# Minibinder mutations at the surface of endonuclease YncB

A loop phenylalanine, next to an arginine, marked the binding site on endonuclease YncB, a thermonuclease-family protein from Hyphomicrobiales. All structures and outcomes described here were computed predictions, untested by experiment.

Target sequence: MLLRRPFRIRLAAALVAAALPLAAHAEAIDGDRIVIIDGDTVALPCVAPSKGCAEKIRFIDIDAPETFRPRCENERRVGLEAKARVAKLLRGATVYVERSGRKDRYGRTLANLTTADGDVGDVLVRGGLALPYRPGAEAKAARTAHWCGENL

Starting minibinder, 66 residues: QYDDYYDYFYELDQEFQEMIDIIFEIARIITYNNGGDEDDYEDLADDLVDDFQYYFYADNQYYYYQ

Predicted complex (target, then binder):
């Protein structure tokens, strides 16, 4: 009589346990293997070298100062600080990649990286090392003025 | 006060910029010889930089962590 109820409880617990591991298959990457390109752009490691083998990740809804062909010295300097902050967040960390399922016009995957310290893009914005991204020429000019002043 | 990553990327990005200047000059020569215009030049330069950028930073970051 009592054996039937313990058996049902054990069976239900086994099914729940089996389902939980399957639901936990989020992509995790060793942060030491992620290549930092810019404060808002990283590349995931290639297994074997081939043209275009590395997935480039563009962080969603932020814009970091440019270190490649910067518009002014201050933009380059803050861009280097942003890259350094990304390195501090990723090195020694387990990094979770959260893909949006979209790419930008340059073929970069729109995604976020998350560590135990939170979303990488959010850390940069709160630290003053990146700005919220808005599309369009007026928004781009405002971000440029933020780093470089209005007299470019 | 800088941390190790800032000084590391400062030096690395200067080396990268020198290589990029060469790549842009090569792209200009190739585009001009093929009768291309400024948009063709910028497209070629961006493609060459994109391919080179990954390998340049991957090789140098690999050293830093090894």

In the starting model, binder helix 1 lay along the target helix bearing L80 and K83 and reached the target loop containing F68 and R69. Binder helix 2 crossed the target strands around V35 and I37. Each variant was compared with the parent sequence, meaning the best design at that point. Below, residues belong to the binder unless assigned to the target.

## The target's F68 loop and its surroundings

Binding under F24Y/V49T was predicted to be preserved, and the parent sequence was kept. Y24 reached target F68 as well as R69, while T49 lost the valine's contact with target F68. The changes may have offset each other.

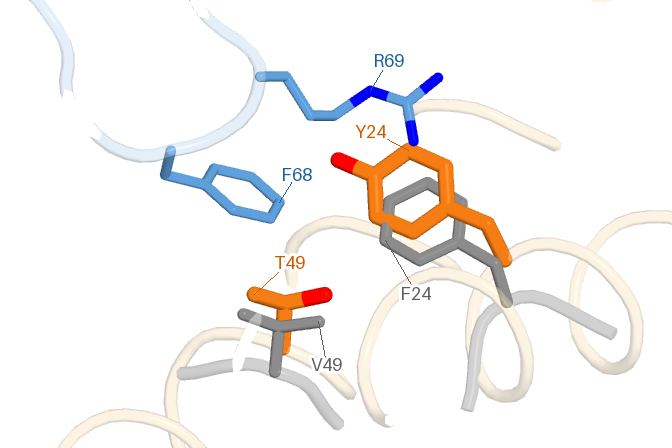
F24Y/V49T near target F68 and R69, with old side chains in gray, new ones in orange and target residues in blue. These views use one predicted model apiece and draw its polar contacts as dashes; some don't hold up in repeat predictions, and the text doesn't count them.

The modelled interaction with the Y10K/Q17E/Y65F variant benefited, making it the parent sequence. Where Q17 had only grazed the loop, E17 lay against target F68 and formed a salt bridge with target R76. K10 kept the tyrosine's contact with target L80 but not R76, and F65 exchanged packing against target R91 for a backbone hydrogen bond. An acid plausibly suited this basic patch, but no mutation was tested alone.

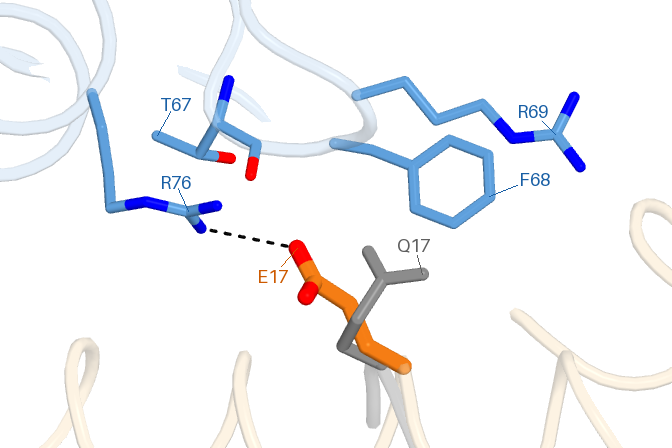
Q17E with target T67, F68, R69 and R76.

Carrying Y2F/E17Q/Y57D, the binder was expected to be no different from the parent sequence, which stayed. F2 lost contact with target E81 and A84, and Q17 hydrogen-bonded to the backbone of target T67. The charges changed partners: D13 replaced E17 at target R76, while D57 left target I37 and replaced D13 at target K83. This rearrangement may have compensated for the losses.

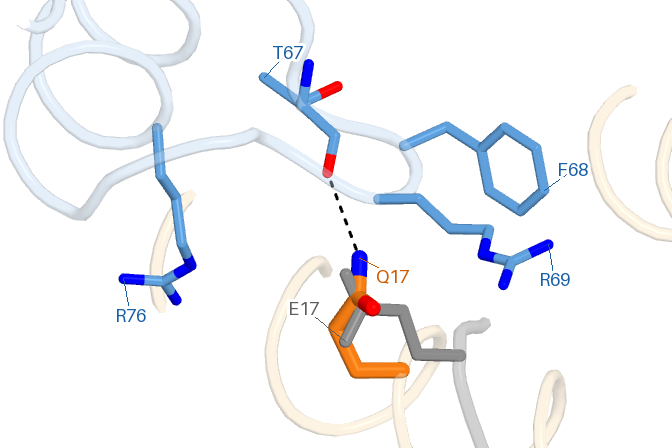
E17Q with target T67, F68, R69 and R76.

Predicted binding under F24R was preserved, and the mutation was not adopted. The ring's contact with target R69 disappeared, but D21 formed a salt bridge with that arginine, suggesting that the ring was dispensable.

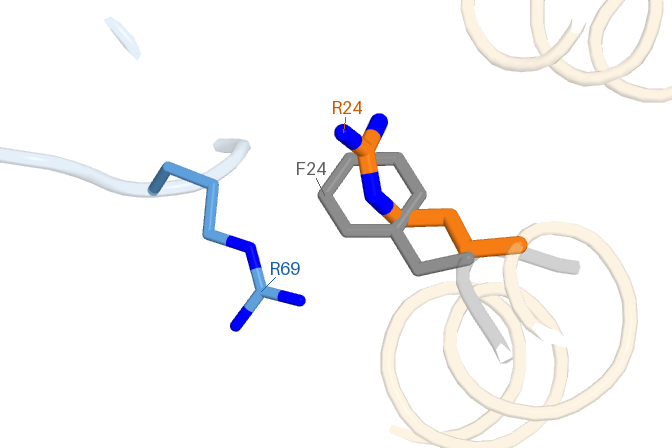
F24R beside target R69.

The computed interaction with the I20S/D51E variant benefited, and both mutations were carried forward. Serine still touched target F68, as isoleucine had, and neither acid at position 51 made a persistent contact. The contacts did not explain the gain.

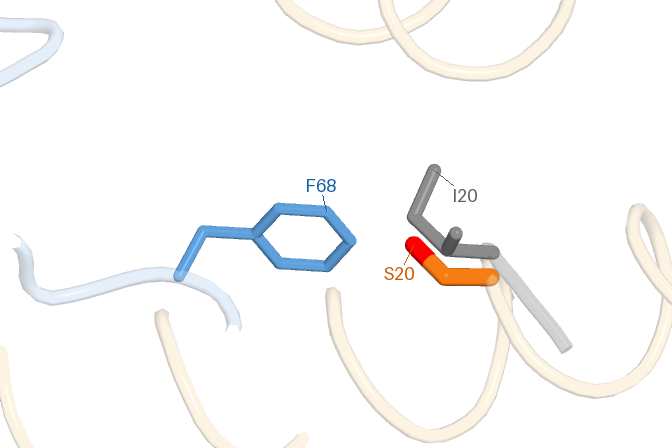
I20S beside target F68.

## The target helix around K83

Carrying F9M, the binder was predicted to be weaker than the parent sequence. Phenylalanine had rested against target I36, K83 and A84, whereas methionine met target L80 and K83. New contacts from D50 and E51 apparently did not compensate.

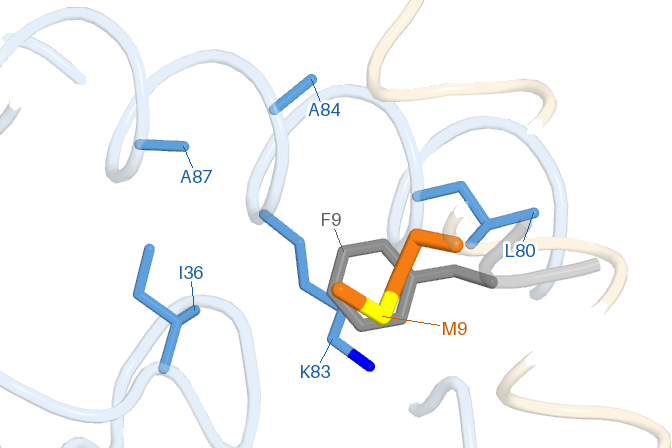
F9M among target I36, L80, K83, A84 and A87.

Binding under F9S/D39E was predicted to improve, and this became the parent sequence. S9 only brushed target L80 and K83, and position 39 stayed out of contact. Elsewhere, Y6 reached target R77, D50 gained a backbone hydrogen bond to target K56, and E51 met target K51, although E17 lost its salt bridge. Loss of the ring alone was therefore an unlikely explanation for F9M. A small residue may have let the helices settle differently, though serine's effect was not isolated.

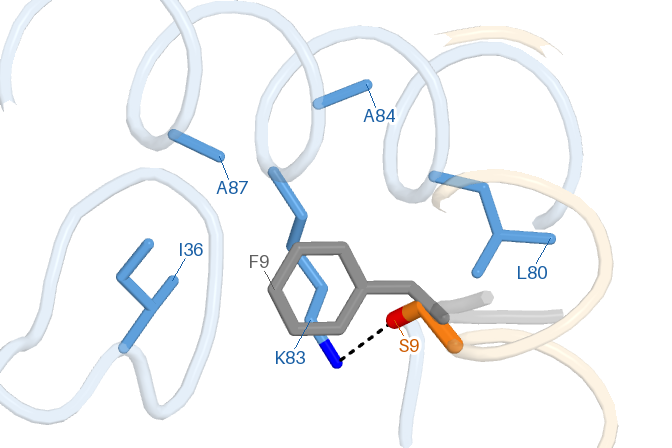
F9S among target I36, L80, K83, A84 and A87.

## The target strands and their flanking loops

The modelled interaction with the E51I/Q53H/Y55F variant suffered greatly. Each mutation removed hydrogen bonding: E51 to the backbone of target G52, Q53 to target K56, and Y55 to the backbone of target S50. H53 still touched target I37, but I51 and F55 lost steady contact, suggesting that this edge needed polar partners.

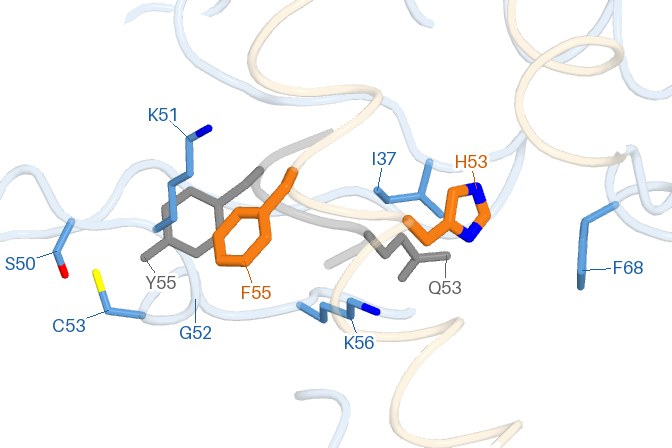
Q53H/Y55F with target I37, S50, K51, G52, C53, K56 and F68.

Carrying S20L/D47N/F65Q, the binder was expected to be far weaker than the parent sequence. Previously, S20 had touched target F68, D47 had paired with target K51, and F65 had leaned on target R91. The variant could not be placed reliably, leaving the cause unresolved.

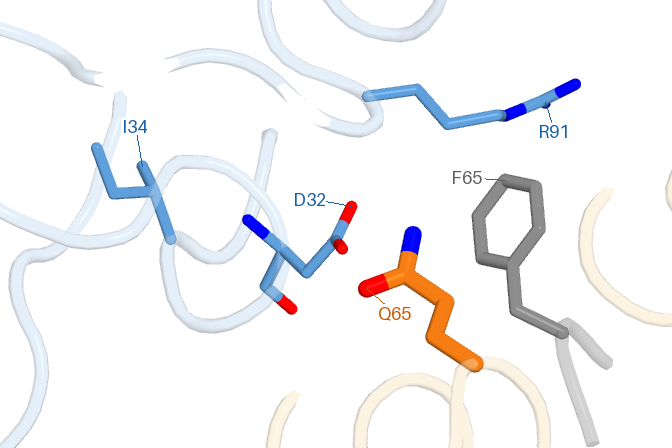
F65Q with target D32, I34 and R91.

Predicted binding under Y5V/D13Y/F65W was severely impaired. In the parent sequence, Y5 covered target K83, A84 and A87, D13 bonded to target T67 and K83, and F65 met target R91. Shrinking Y5 or removing the charge of D13 could have been costly, but no dependable complex emerged to show this.

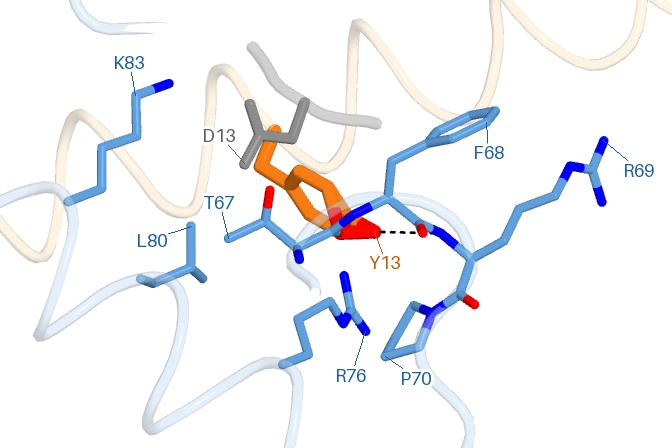
D13Y with target T67, F68, R69, P70, R76, L80 and K83.

The computed interaction with the D13E/A58L variant suffered badly, and its binding geometry was again uncertain. Both side chains grew. Glutamate may have been too long to bridge target T67 and K83, or leucine too bulky for alanine's place against target V35.

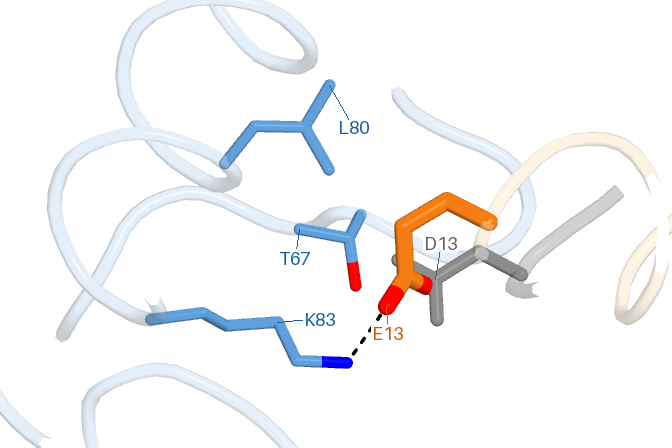
D13E with target T67, L80 and K83.

Carrying E51D/Y54F, the binder was predicted to be far weaker than the parent sequence. D51 formed a salt bridge with target K51 but lost the bond to the backbone of target G52. Lacking the hydroxyl, F54 lost the bond to the backbone of target C46, along with packing against target V35 and P45. The new charge pair seemed a poor substitute.

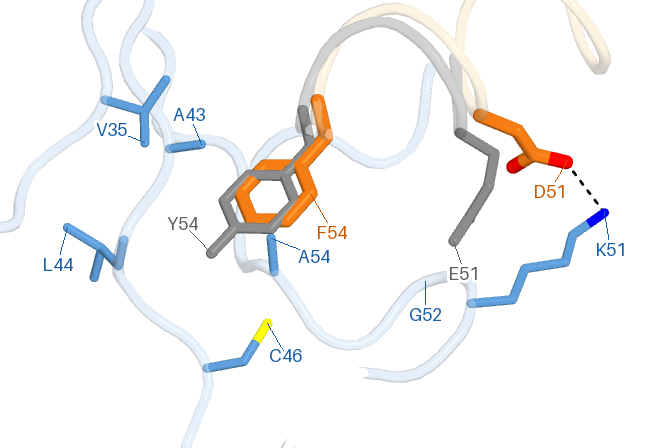
E51D/Y54F with target V35, A43, L44, C46, K51, G52 and A54.

Modelled binding under F16M/Q53A was greatly impaired. M16 retained contact with target F68, whereas A53 reached neither target I37 nor K56, and neighbouring D50 and Y54 also lost contacts. This pointed toward position 53, although losing the ring at position 16 could have contributed.

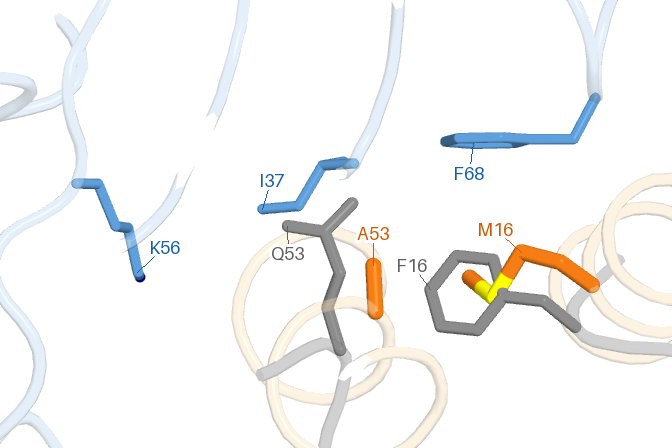
F16M/Q53A with target I37, K56 and F68.

The predicted interaction with the Y8F/Y57Q variant suffered. Position 8 made no lasting contact in either form. Q57 still touched target I37 and added a hydrogen bond to target K83, but D50 lost its salt bridge with target K56 and E51 its packing against target K51. Because aspartate at position 57 had been tolerated in an earlier combination, a strict need for a ring seemed unlikely.

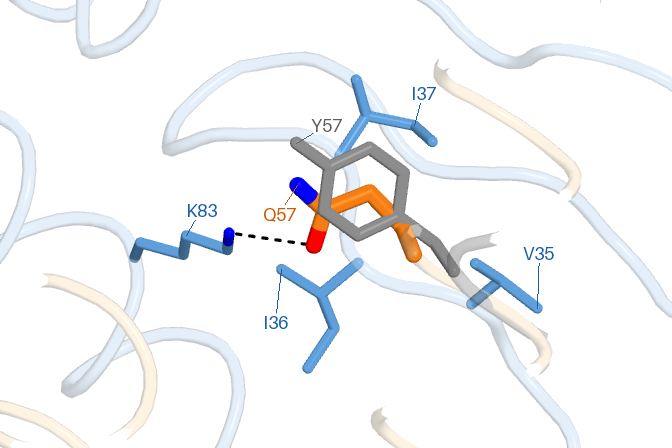
Y57Q with target V35, I36, I37 and K83.

## Target R91 and the interface rim

Carrying F65W alone, the binder was predicted to be stronger, and it became the parent sequence. Tryptophan kept the packing against target R91 and added a backbone hydrogen bond to it. Its broader ring may have suited the arginine's flat, charged group. This also implicated Y5V, D13Y or both in the earlier Y5V/D13Y/F65W result.

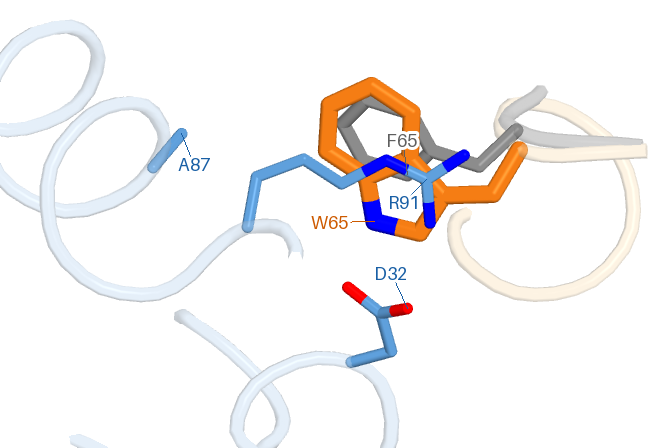
F65W with target D32, A87 and R91.

Binding under Q14K was predicted to be preserved, and the parent sequence stayed. Glutamine had only skimmed target R76, and lysine made no steady contact, so there was apparently little to lose.

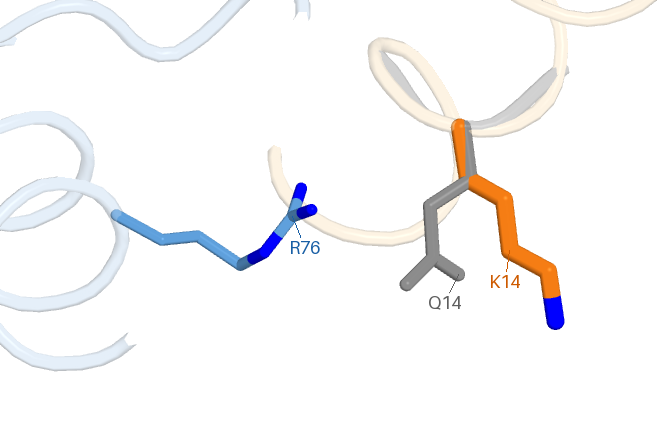
Q14K beside target R76.

The modelled interaction with the E11D/D47E variant suffered greatly. Neither original residue had a steady target contact, and D11 gained none. E47 paired with target K51, and E17 regained its salt bridge with target R76. These gains did not account for the decline.

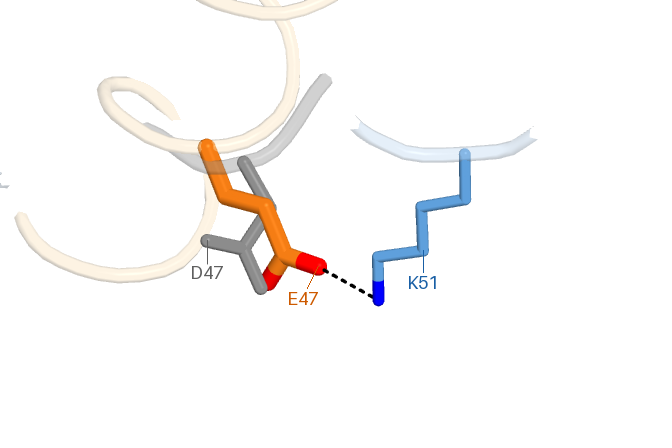
D47E beside target K51.

Carrying D4S, the binder was expected to be no different from the parent sequence, which was retained. Neither residue engaged the target, consistent with a position outside the interface.

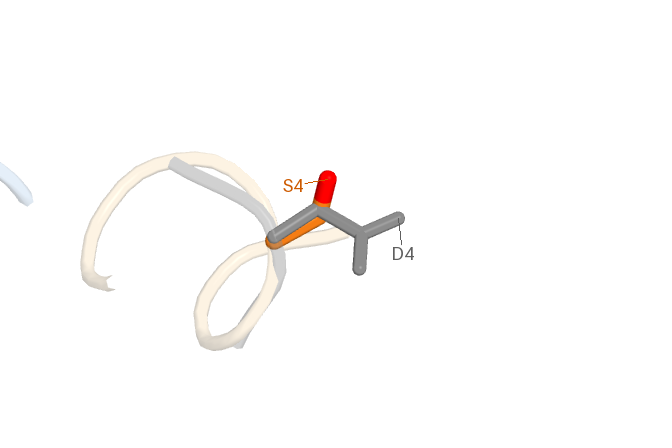
D4S, with no target residue close enough to be drawn.

## The interface as a whole

The best design was the F65W variant, which differed from the start by F9S/Y10K/Q17E/I20S/D39E/D51E/Y65W. It was predicted to bind far better than the starting minibinder, and its interface was modelled with confidence.

Final sequence: QYDDYYDYSKELDQEFEEMSDIIFEIARIITYNNGGDEEDYEDLADDLVDEFQYYFYADNQYYYWQ

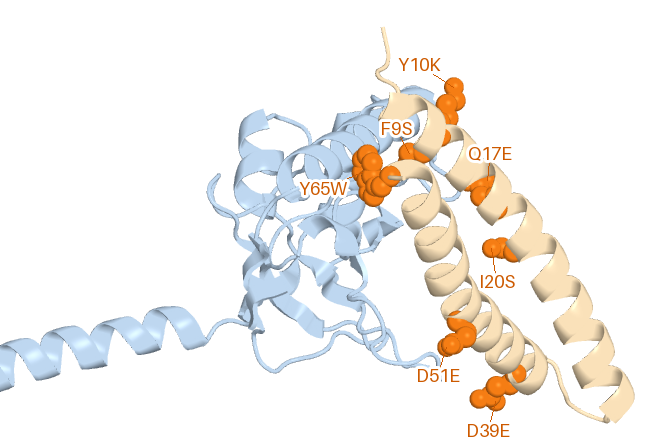
The final complex, with the target in pale blue, the binder in pale orange and side chains that differ from the start as orange spheres.

On helix 1, the predictions favored a design with tyrosines at positions 5 and 6 against the target helix, and with a small serine at 9 and a short aspartate at 13 bonding to target K83. F16 and E17 covered target F68, while D21 paired with target R69.

On helix 2, they favored side chains that combined packing with hydrogen bonding: glutamate at 51, glutamine at 53, and tyrosines at 54 and 55, mostly bonding to the target backbone. Y57 and the small A58 lay over target I37 and V35, and Q61 bonded to the nearby backbone. Tryptophan at 65, against target R91, was the only gain traced to a single mutation.

The predictions disfavored methionine at 9, enlarging positions 13 and 58 together, and combinations that shortened or removed the polar groups at 51 and 53 to 55. Added salt bridges were a poor guide, since several variants gained them while predicted binding fell. Variants that lost hydrogen bonds to the backbone of the target loop from C46 to G52 fared much worse.